# Tuning an antibody against a bacterial phosphohydrolase

The target is a metal dependent phosphohydrolase from *Paenibacillus curdlanolyticus*, and the binder is an antibody Fv with a heavy chain (HC) and a light chain (LC). Every structure here is computed, and each substitution's effect is inferred from how a structure prediction model judges the interface; nothing was measured. Residues are numbered sequentially along each chain as shown.

Target: MIPLSTLTKAILIATEIHDGQTDKGGNPYILHPLRLLTKASTEDERIVAVLHDVLEDTSYRLQDLVTDGFSQSILDALTALTKLEGESYESFIVRIKQNELATKVKILDIADNMDISRIPTPSEQDIKRIEKYQQALRILYR

Starting binder: VH: QVQLQESGPGLVAPSQSLSITCTVSGFSLELYYVNWVRQPPGKGLEWLGMIGRVGTTFYNSALKSRLSISKDNSKSQVFLKMNSLHTDDTARYYCARDWKMQMAYWGQGTTVTVSS VL: DIVLTQSPASLSASVGETVTITCRASGNINKHLAWYQQKQGKSPQLLVYYKGKLADGVPSRFSGSGSGTQYSLKINSLQPDDFGSYYCQHNYDYPLTFGGGTKLEIK

Predicted complex (target, then binder):
């Protein structure tokens, strides 16, 4: 049996962890990390992009990444992309900026979240979120 | 139908080694983790260790020097080995399937008595 | 290693009462806490995982709550079948550990 590539493992894990999750519009949540994966430029960026939310409010843990054989570089980026308890959004973005791989993936994440073409009638809440995202991009592109 | 069954020696002398086999059915060891847990008579549950989908292992800190967990995916078997047995190792030994922090499927357990 | 201190060690309650069992972790486990029920002579059965998610087939009168280092299992409207021992367990980081257990006796 031929071992799975690291990217294939990442896709399998993301699909397993996000199975049954939906976004606010009721669509399968897995579509978001898959869109990011298709827009990433390098293999490491693809792996981090597809896994970027697996630690966020899921049953998947940081040590599961170790148990499943991911590198320290991948672990560090995913840790940077996971908001800490009590951390402000601005502090979170500043912390992400310190990791190049995480920064590249967060830019993709923000761009996908800002795509209002998937929102038929944007609310006032949606517009406020876009403003927050624009400020985050200013920090990440510095 | 998910099942796990432990098979062990029953009685073992002190200073010898313990080998227990967990035979599983209804799922693939390539997709799930397996944990080992023991329970001394009249006492609580103690986690021993685990083996992950790609064979990565972790062990109870106090027992790490005496424990070894391995598996054979093609035989659907997970193996627990413990060296240098003490009478305090007398317990019921369980294997349990784990994924997404859900250890929902346990074997019936096998009792191991360490006595001369 | 994260140590779980479970209390009380035992309690008695009547059918229909509501009881709460607590579990304190020696460090932040960020909701990675599970609860198990074990009846005499039987294997443990998962009740709750990730703080408050019910395992399949578990009645909604069981509920888990907590954050950080403090967690609780609440059993509403006790039934005769609820008699047994209860264990908390964290899976935040390896090694995993269990609490010392709570024996629940139905009056």
């Amino acid at each position: 049996m031929i071992p799975l590539s690291t990217l294939t493992k990442a896709i399998l894990i993301a699909t397993e962890i996000h199975d049954g999750q939906t976004d606010k519009g009721g669509n399968p949540y897995i579509l978001h990390p898959l869109r990011l994966l298709t827009k990433a430029s390098t293999e490491d960026e693809r792996i981090v992009a597809v896994l970027h939310d697996v630690l966020e409010d899921t049953s998947y843990r940081l040590q599961d990444l170790v148990t499943d054989g991911f590198s320290q570089s991948i672990l560090d980026a995913l840790t940077a992309l996971t908001k800490l308890e009590g951390e402000s959004y601005e502090s979170f973005i500043v912390r992400i900026k310190q990791n190049e791989l995480a920064t590249k993936v967060k830019i993709l994440d923000i761009a996908d979240n800002m795509d209002i073409s998937r929102i038929p009638t944007p609310s006032e809440q949606d517009i406020k979120r876009i403003e927050k995202y624009q400020q985050a991009l200013r920090i990440l592109y510095r | 139908q998910v099942q796990l069954q432990e098979s062990g020696p029953g009685l073992v002398a002190p200073s010898q080694s313990l080998s227990i086999t967990c035979t599983v059915s209804g799922f693939s060891l390539e997709l799930y983790y397996v944990n080992w847990v023991r329970q001394p008579p009249g006492k609580g549950l103690e986690w021993l260790g685990m083996i992950g989908r790609v064979g990565t292992t972790f062990y109870n800190s106090a027992l790490k020097s005496r424990l070894s967990i391995s598996k054979d995916n093609s035989k659907s078997q997970v193996f627990l080995k413990m060296n240098s047995l003490h009478t305090d190792d007398t317990a019921r030994y369980y294997c349990a399937r784990d994924w997404k922090m859900q250890m929902a499927y346990w074997g019936q357990g096998t009792t191991v008595t360490v006595s001369s | 290693d994260i140590v779980l201190t479970q209390s009380p060690a035992s309690l008695s309650a009547s059918v229909g009462e509501t009881v709460t069992i607590t579990c304190r972790a020696s460090g932040n486990i960020n909701k990675h806490l599970a609860w198990y029920q074990q009846k005499q002579g039987k294997s443990p059965q998962l009740l709750v995982y990730y703080k408050g998610k019910l395992a399949d087939g578990v009645p909604s009168r069981f509920s888990g709550s907590g954050s950080g280092t403090q967690y609780s299992l609440k059993i509403n409207s006790l039934q005769p079948d609820d008699f047994g021992s209860y264990y908390c367990q964290h899976n935040y980081d390896y090694p995993l550990t269990f609490g010392g257990g709570t024996k629940l006796e139905i009056k």

## 1. LC N28D + LC N91D

Would you be able to tell me whether LC N28D + LC N91D damages the interface between this binder and the target?

Result: No, predicted binding likely holds, at about the level of the starting design, which stays the running best. Position 28 is in CDR-L1 and position 91 in CDR-L3. Both substitutions swap a neutral amide for a negatively charged acid of similar size. The starting design has no reliably modelled pose, and neither does this mutant, so there are no contacts to explain the result.

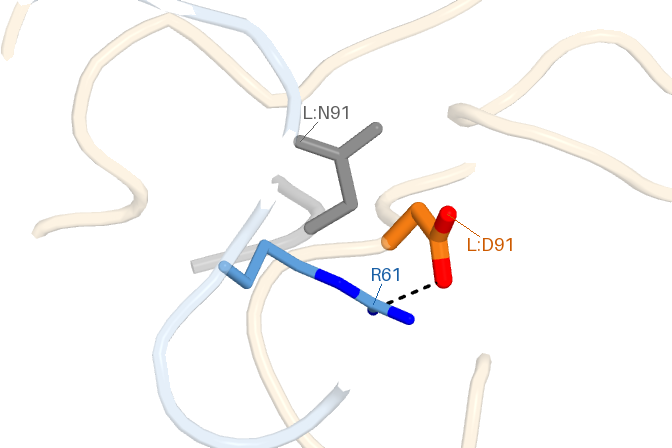
LC N91D, drawn with target Arg61; the old side chain is gray, the new one orange and the target blue. Throughout, dashed lines are the polar contacts of just the one model drawn; the description keeps to bonds found in a majority of the models.

## 2. HC Y33F + LC Y50F

Before I put HC Y33F + LC Y50F on the order sheet, tell me: does it hurt binding to the target?

Result: Yes, predicted binding suffers, and the running best is unchanged. Each substitution, one in CDR-H1 and one in CDR-L2, removes a hydroxyl and keeps the aromatic ring. Losing that polar group may matter at one site or both, but the pose is still too uncertain to show which target residues are involved.

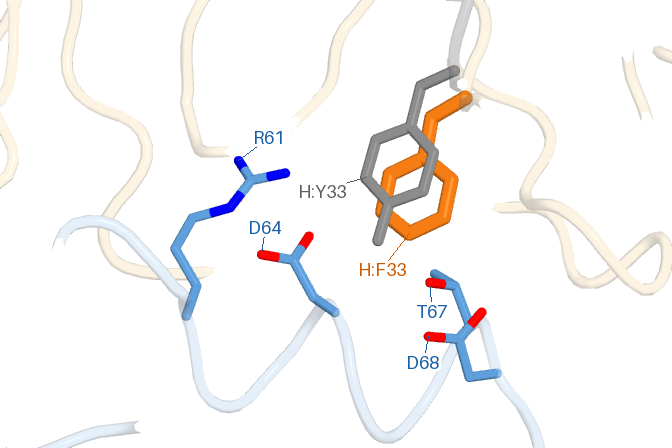
HC Y33F, drawn with target Arg61, Asp64, Thr67 and Asp68.

## 3. HC G52A + LC N91I

Would HC G52A + LC N91I make the binder better?

Result: Probably not; the mutant is predicted to be worse, so the running best stays. In CDR-H2, Ala52 adds a small side chain where glycine had none. In CDR-L3, Ile91 replaces a polar side chain with a greasy one. Without a dependable pose, the contacts can't say which change does the harm.

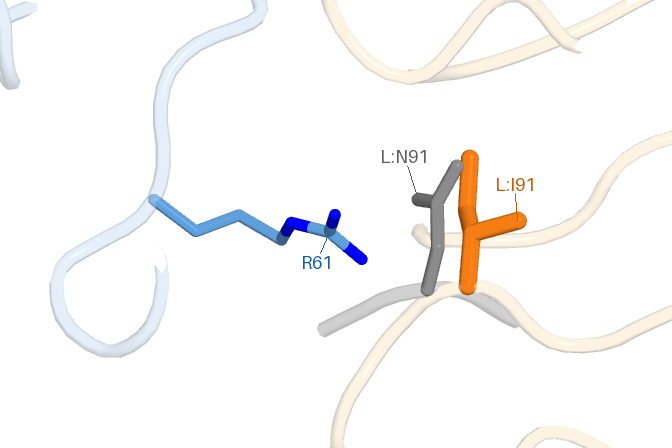
LC N91I, drawn with target Arg61.

## 4. HC Y32H + HC K100R

Should HC Y32H + HC K100R be avoided?

Result: No, it gives a large predicted boost, and this mutant becomes the running best. There is now a pose to read. In CDR-H3, Arg100 forms a salt bridge with target Asp19 and packs against it. Its side chain hydrogen-bonds to the backbones of Glu16 and Asp19, while its own backbone hydrogen-bonds to Glu16 and Ser59. His32, in CDR-H1, makes no steady contact. Opposite charges plausibly help at Asp19, but lysine is positive too, and the pair was not separated, so the credit stays shared.

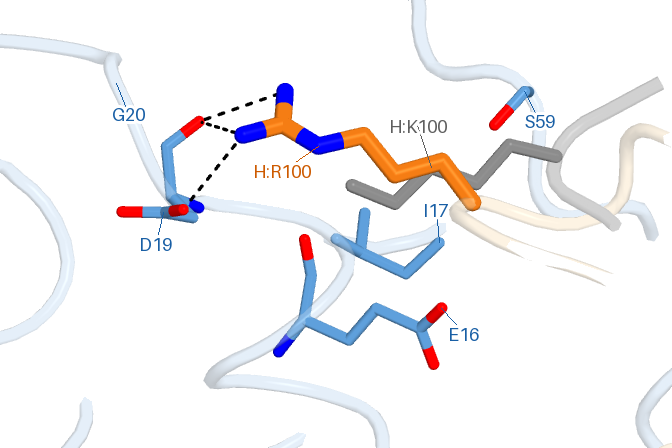
HC K100R, drawn with target Glu16, Ile17, Asp19, Gly20 and Ser59.

## 5. HC R53L + HC F58H

Does HC R53L + HC F58H hurt the binder's binding?

Result: Yes, the predicted loss is large, and the running best stays. Both positions are in CDR-H2. Arg53 had packed on target Ile13 and Asp68 and formed a salt bridge with Asp68; Leu53 keeps only the packing on Asp68. Phe58 had grazed Gln63 and Thr67, and His58 grazes Thr67 alone. Leaving Asp68 without its positive partner is a likely cause, though this pair can't prove it.

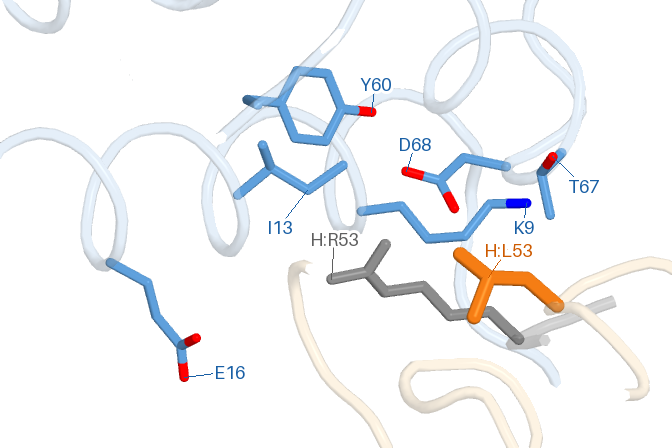
HC R53L, drawn with target Lys9, Ile13, Glu16, Tyr60, Thr67 and Asp68.

## 6. HC V54R + HC W99H

Would you be able to tell me whether HC V54R + HC W99H damages the interface between this binder and the target?

Result: Yes, predicted binding likely suffers badly, and the running best stays. In CDR-H2, Val54 had packed on target Asp68; in CDR-H3, Trp99 had made slight contact with Glu16. The mutant loses its reliable pose altogether, so the new side chains' contacts can't be read. Charge alone would not have foretold this, since an arginine near Asp68 sounds attractive. The contacts leave the cause open.

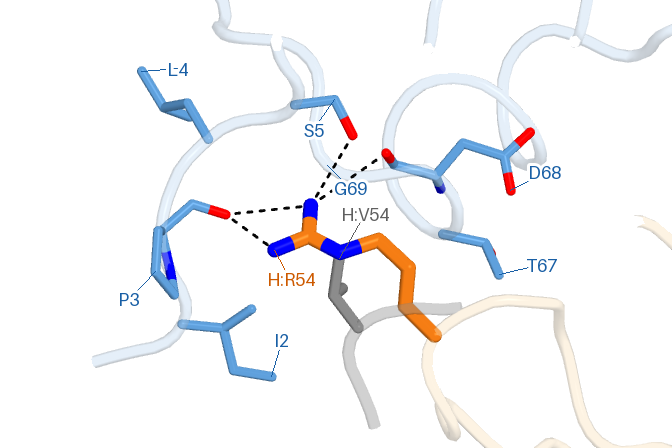
HC V54R, drawn with target Ile2, Pro3, Leu4, Ser5, Thr67, Asp68 and Gly69.

## 7. HC M101I + LC N91Q

Before I put HC M101I + LC N91Q on the order sheet, tell me: does it hurt binding to the target?

Result: Yes, predicted binding drops sharply, and the running best stays. In CDR-H3, Met101 had packed on target Tyr60 and Asp64; Ile101 packs on Ser59 and Arg61 instead. LC position 91 keeps its backbone hydrogen bond to Arg61. Elsewhere, HC Leu31 no longer packs on Leu12, and Arg100 loses its hydrogen bonds to Glu16 and to the backbone of Asp19 while gaining one to Ser59. Isoleucine's shorter reach may be part of the problem, but the pair leaves that unproven.

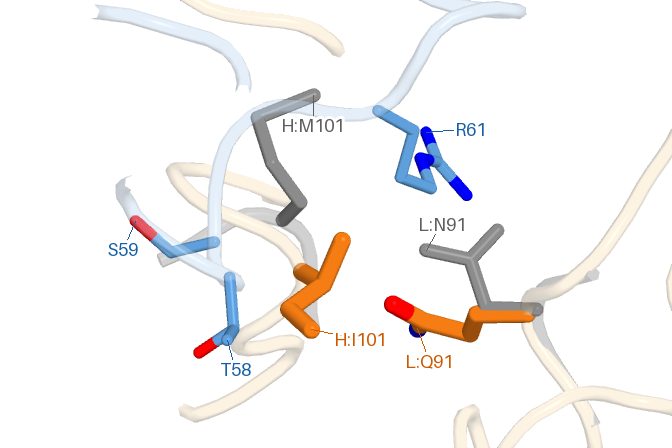
HC M101I and LC N91Q, with the old binder laid onto the new pose, drawn with target Thr58, Ser59 and Arg61.

## 8. HC F58H + HC W99R

Would HC F58H + HC W99R make the binder better?

Result: Probably, yes; the mutant is predicted to be plainly better and becomes the running best. His58 now hydrogen-bonds to target Thr67, where Phe58 only brushed Gln63 and Thr67. Arg99 forms a salt bridge with Asp19, where Trp99 had only touched Glu16. LC Tyr49 also gains packing on Ser59, while HC Tyr33 loses a hydrogen bond to Asp64 and Arg100 its packing on Asp19. Trading greasy rings for polar or charged groups seems to suit these neighbors, though the two effects can't be separated.

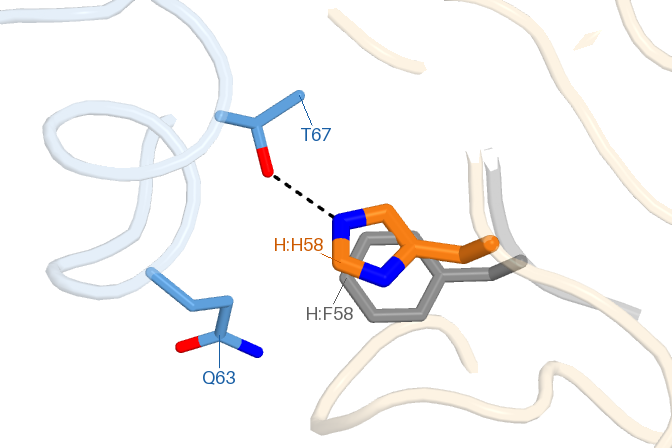
HC F58H, drawn with target Gln63 and Thr67.

## 9. HC G52D + HC V54L

Should HC G52D + HC V54L be avoided?

Result: Yes, predicted binding drops by a large margin, and the running best stays. Both sites are in CDR-H2. Asp52 packs on target Thr67, which Gly52 merely touched. Leu54 still packs on Asp68 but loses Val54's contact with Lys9. Nearby, Tyr33 stops packing on Thr67 and Asp68, and the side chain of Thr56 loses its hydrogen bond to the backbone of Thr67. The added bulk may be crowding out these neighbors.

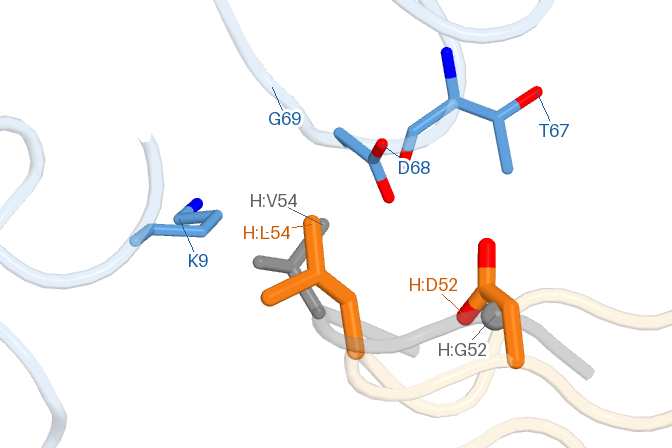
HC V54L and HC G52D, drawn with target Lys9, Thr67, Asp68 and Gly69.

## 10. HC R53K + HC M101E

Does HC R53K + HC M101E hurt the binder's binding?

Result: Yes, by a large predicted margin, so the running best stays. Arg53 had packed on target Ile13 and Asp68, with salt bridges to Glu16 and Asp68; Lys53 keeps only its Asp68 contacts. Met101 had packed on Tyr60 and Asp64, whereas Glu101 packs on Ser59 and forms a salt bridge with Arg61. Arg100 gains a salt bridge with Glu16, but Arg99 loses its own with Asp19. A negative side chain is probably a poor match for a spot beside Asp64, though Lys53 may share the blame.

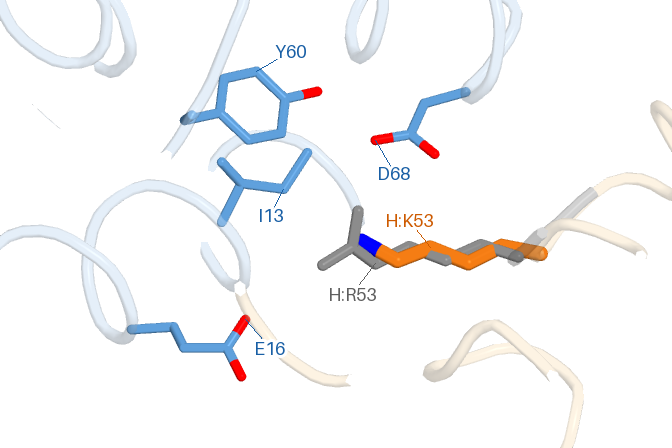
HC R53K, drawn with target Ile13, Glu16, Tyr60 and Asp68.

## 11. HC G52L + HC D98S

Would you be able to tell me whether HC G52L + HC D98S damages the interface between this binder and the target?

Result: Yes, predicted binding likely suffers heavily, and the running best stays. Gly52 had lightly touched target Thr67. In CDR-H3, Asp98 had sat near Glu16, a pairing of like charges that serine would relieve. Yet the mutant has no trustworthy pose. Leucine's bulk at position 52 is a reasonable suspect, but no contacts remain to confirm it.

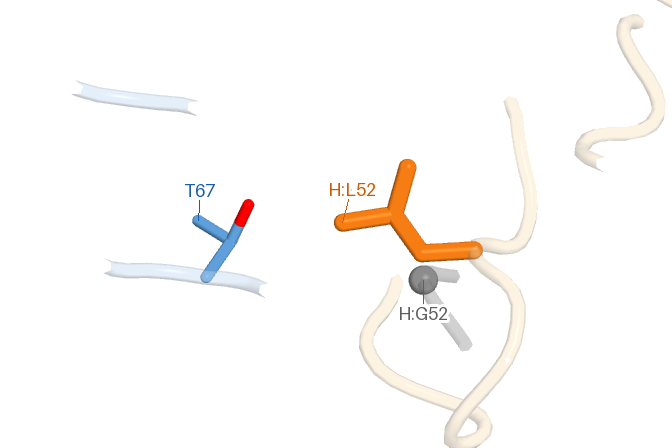
HC G52L, drawn with target Thr67.

## 12. LC D93T + LC L96I

Before I put LC D93T + LC L96I on the order sheet, tell me: does it hurt binding to the target?

Result: No, it's predicted to be essentially neutral, and the running best is kept. Both positions are in CDR-L3. Thr93 makes the same faint contacts with target Arg61 and Gln63 as Asp93 did. Leu96 had only skimmed Arg61, and Ile96 has no steady contact. With so little touching the target at either site, a small effect is unsurprising.

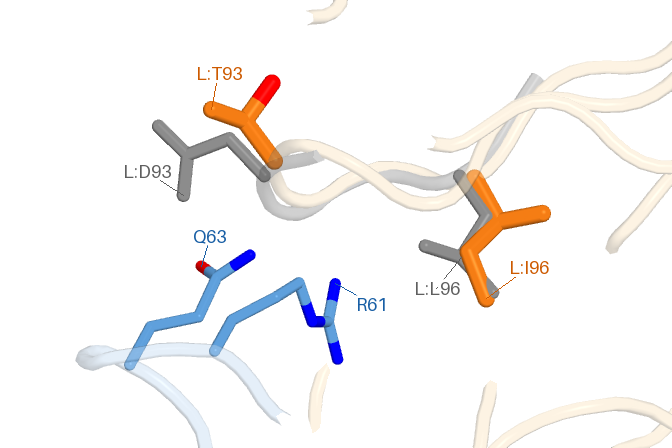
LC D93T and LC L96I, drawn with target Arg61 and Gln63.

## 13. HC R100N + LC Y92D

Would HC R100N + LC Y92D make the binder better?

Result: Probably not; predicted binding looks about the same, and the running best stays. Asn100 keeps the backbone hydrogen bonds to target Glu16 and Ser59 but gives up Arg100's packing on Glu16 and its side-chain contacts with Asp19. In CDR-L3, Asp92 gains a backbone hydrogen bond to Gln63, where Tyr92 had lightly touched Arg61 and Gln63. LC Lys51 also picks up a salt bridge with Asp57. These gains may offset the losses.

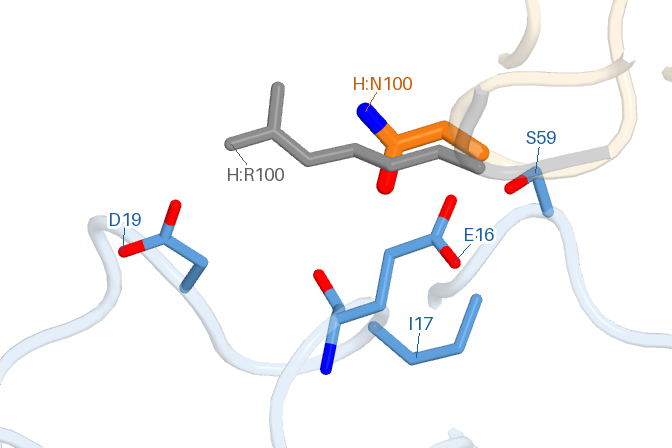
HC R100N, drawn with target Glu16, Ile17, Asp19 and Ser59.

## 14. HC R100K + LC N91Y

Should HC R100K + LC N91Y be avoided?

Result: No, it plainly boosts predicted binding, and this mutant becomes the running best. Lys100, the residue the starting design had here, loses the salt bridge with target Asp19 but still packs on Glu16 and Asp19 and keeps its hydrogen bonds to Glu16, Ser59 and the backbone of Asp19. Tyr91 trades Asn91's backbone hydrogen bond to Arg61 for packing on Arg61 and Asp64, plus a hydrogen bond to Asp64. LC Lys51 gains a salt bridge with Asp57. Tyrosine's larger, aromatic yet polar side chain plausibly helps, but the pair shares the credit.

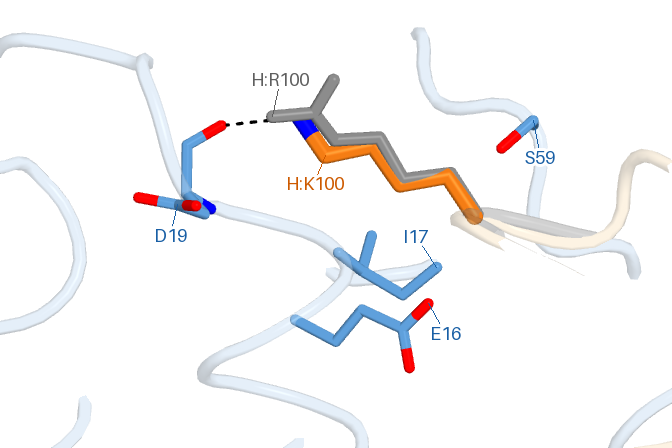
HC R100K, drawn with target Glu16, Ile17, Asp19 and Ser59.

## 15. HC Y33V + LC Y50F

Does HC Y33V + LC Y50F hurt the binder's binding?

Result: Yes, the mutant is predicted to be worse, and the running best stays. Tyr33 had packed on target Thr67 and Asp68 and hydrogen-bonded to Asp68; Val33 makes no steady contact. Phe50 packs on Asp57, Thr58 and Ser59 just as Tyr50 did. Packing by HC Met101 on Ile17, LC His32 on Ser59 and LC Tyr94 on Gln63 also disappears. The loss of Tyr33's ring and hydroxyl is the likelier cause.

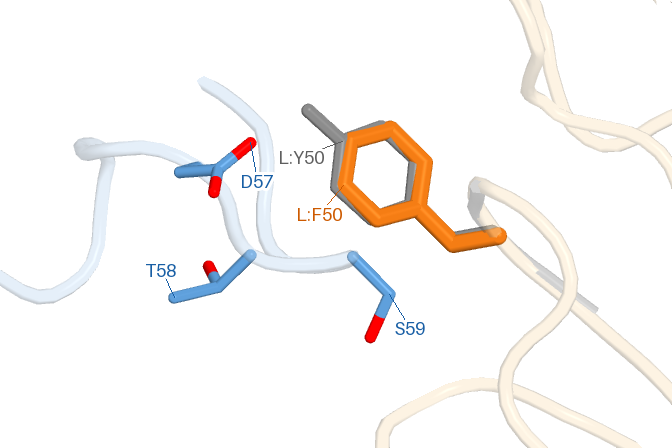
LC Y50F, drawn with target Asp57, Thr58 and Ser59.

## The best design

The mutant from trial 14 finishes as the overall best, predicted to be far better than the starting design. It differs from the start by HC Y32H + HC F58H + HC W99R + LC N91Y; HC position 100 is back to lysine.

Final binder: VH: QVQLQESGPGLVAPSQSLSITCTVSGFSLELHYVNWVRQPPGKGLEWLGMIGRVGTTHYNSALKSRLSISKDNSKSQVFLKMNSLHTDDTARYYCARDRKMQMAYWGQGTTVTVSS VL: DIVLTQSPASLSASVGETVTITCRASGNINKHLAWYQQKQGKSPQLLVYYKGKLADGVPSRFSGSGSGTQYSLKINSLQPDDFGSYYCQHYYDYPLTFGGGTKLEIK

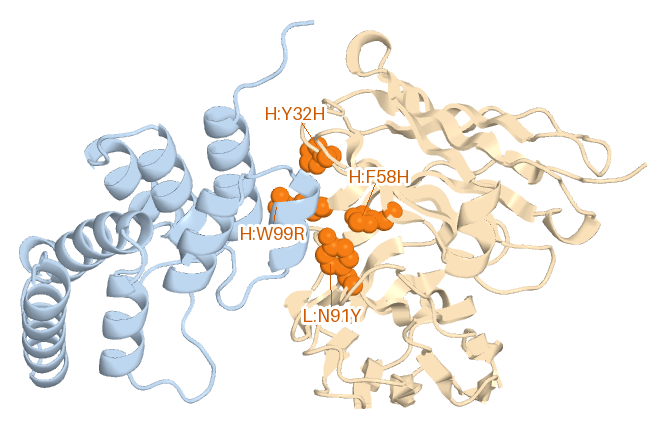
The whole final complex, with the target pale blue, the binder pale orange and the side chains that differ from the start as orange spheres.

## What this target wants from a binder

The predictions favor a heavy chain that answers the target's acidic residues. Arginine at HC 53 pairs with Asp68, and both leucine and lysine there came with large losses. Arginine at HC 99 pairs with Asp19. Tyrosine at HC 33 reaches Thr67 and Asp68, and both replacements tried were worse, though each came with LC Y50F.

HC 52 is best left as glycine: alanine, aspartate and leucine all appeared in weaker mutants. Valine at HC 54 and a long, uncharged methionine at HC 101 also look worth keeping. Histidine at HC 58 suits Thr67 in the final design, despite appearing in one poor pair. HC 100 is more forgiving, perhaps because its backbone makes some of the contacts.

On the light chain, the predictions favor tyrosine at 91, against Arg61 and Asp64, and lysine at 51, near Asp57. Positions 93 and 96 seem tolerant.

What to avoid is bulk at HC 52, loss of the positive charge at HC 53 and a negative charge at HC 101. Most of these lessons come from paired substitutions, so testing each change alone would be the natural next step.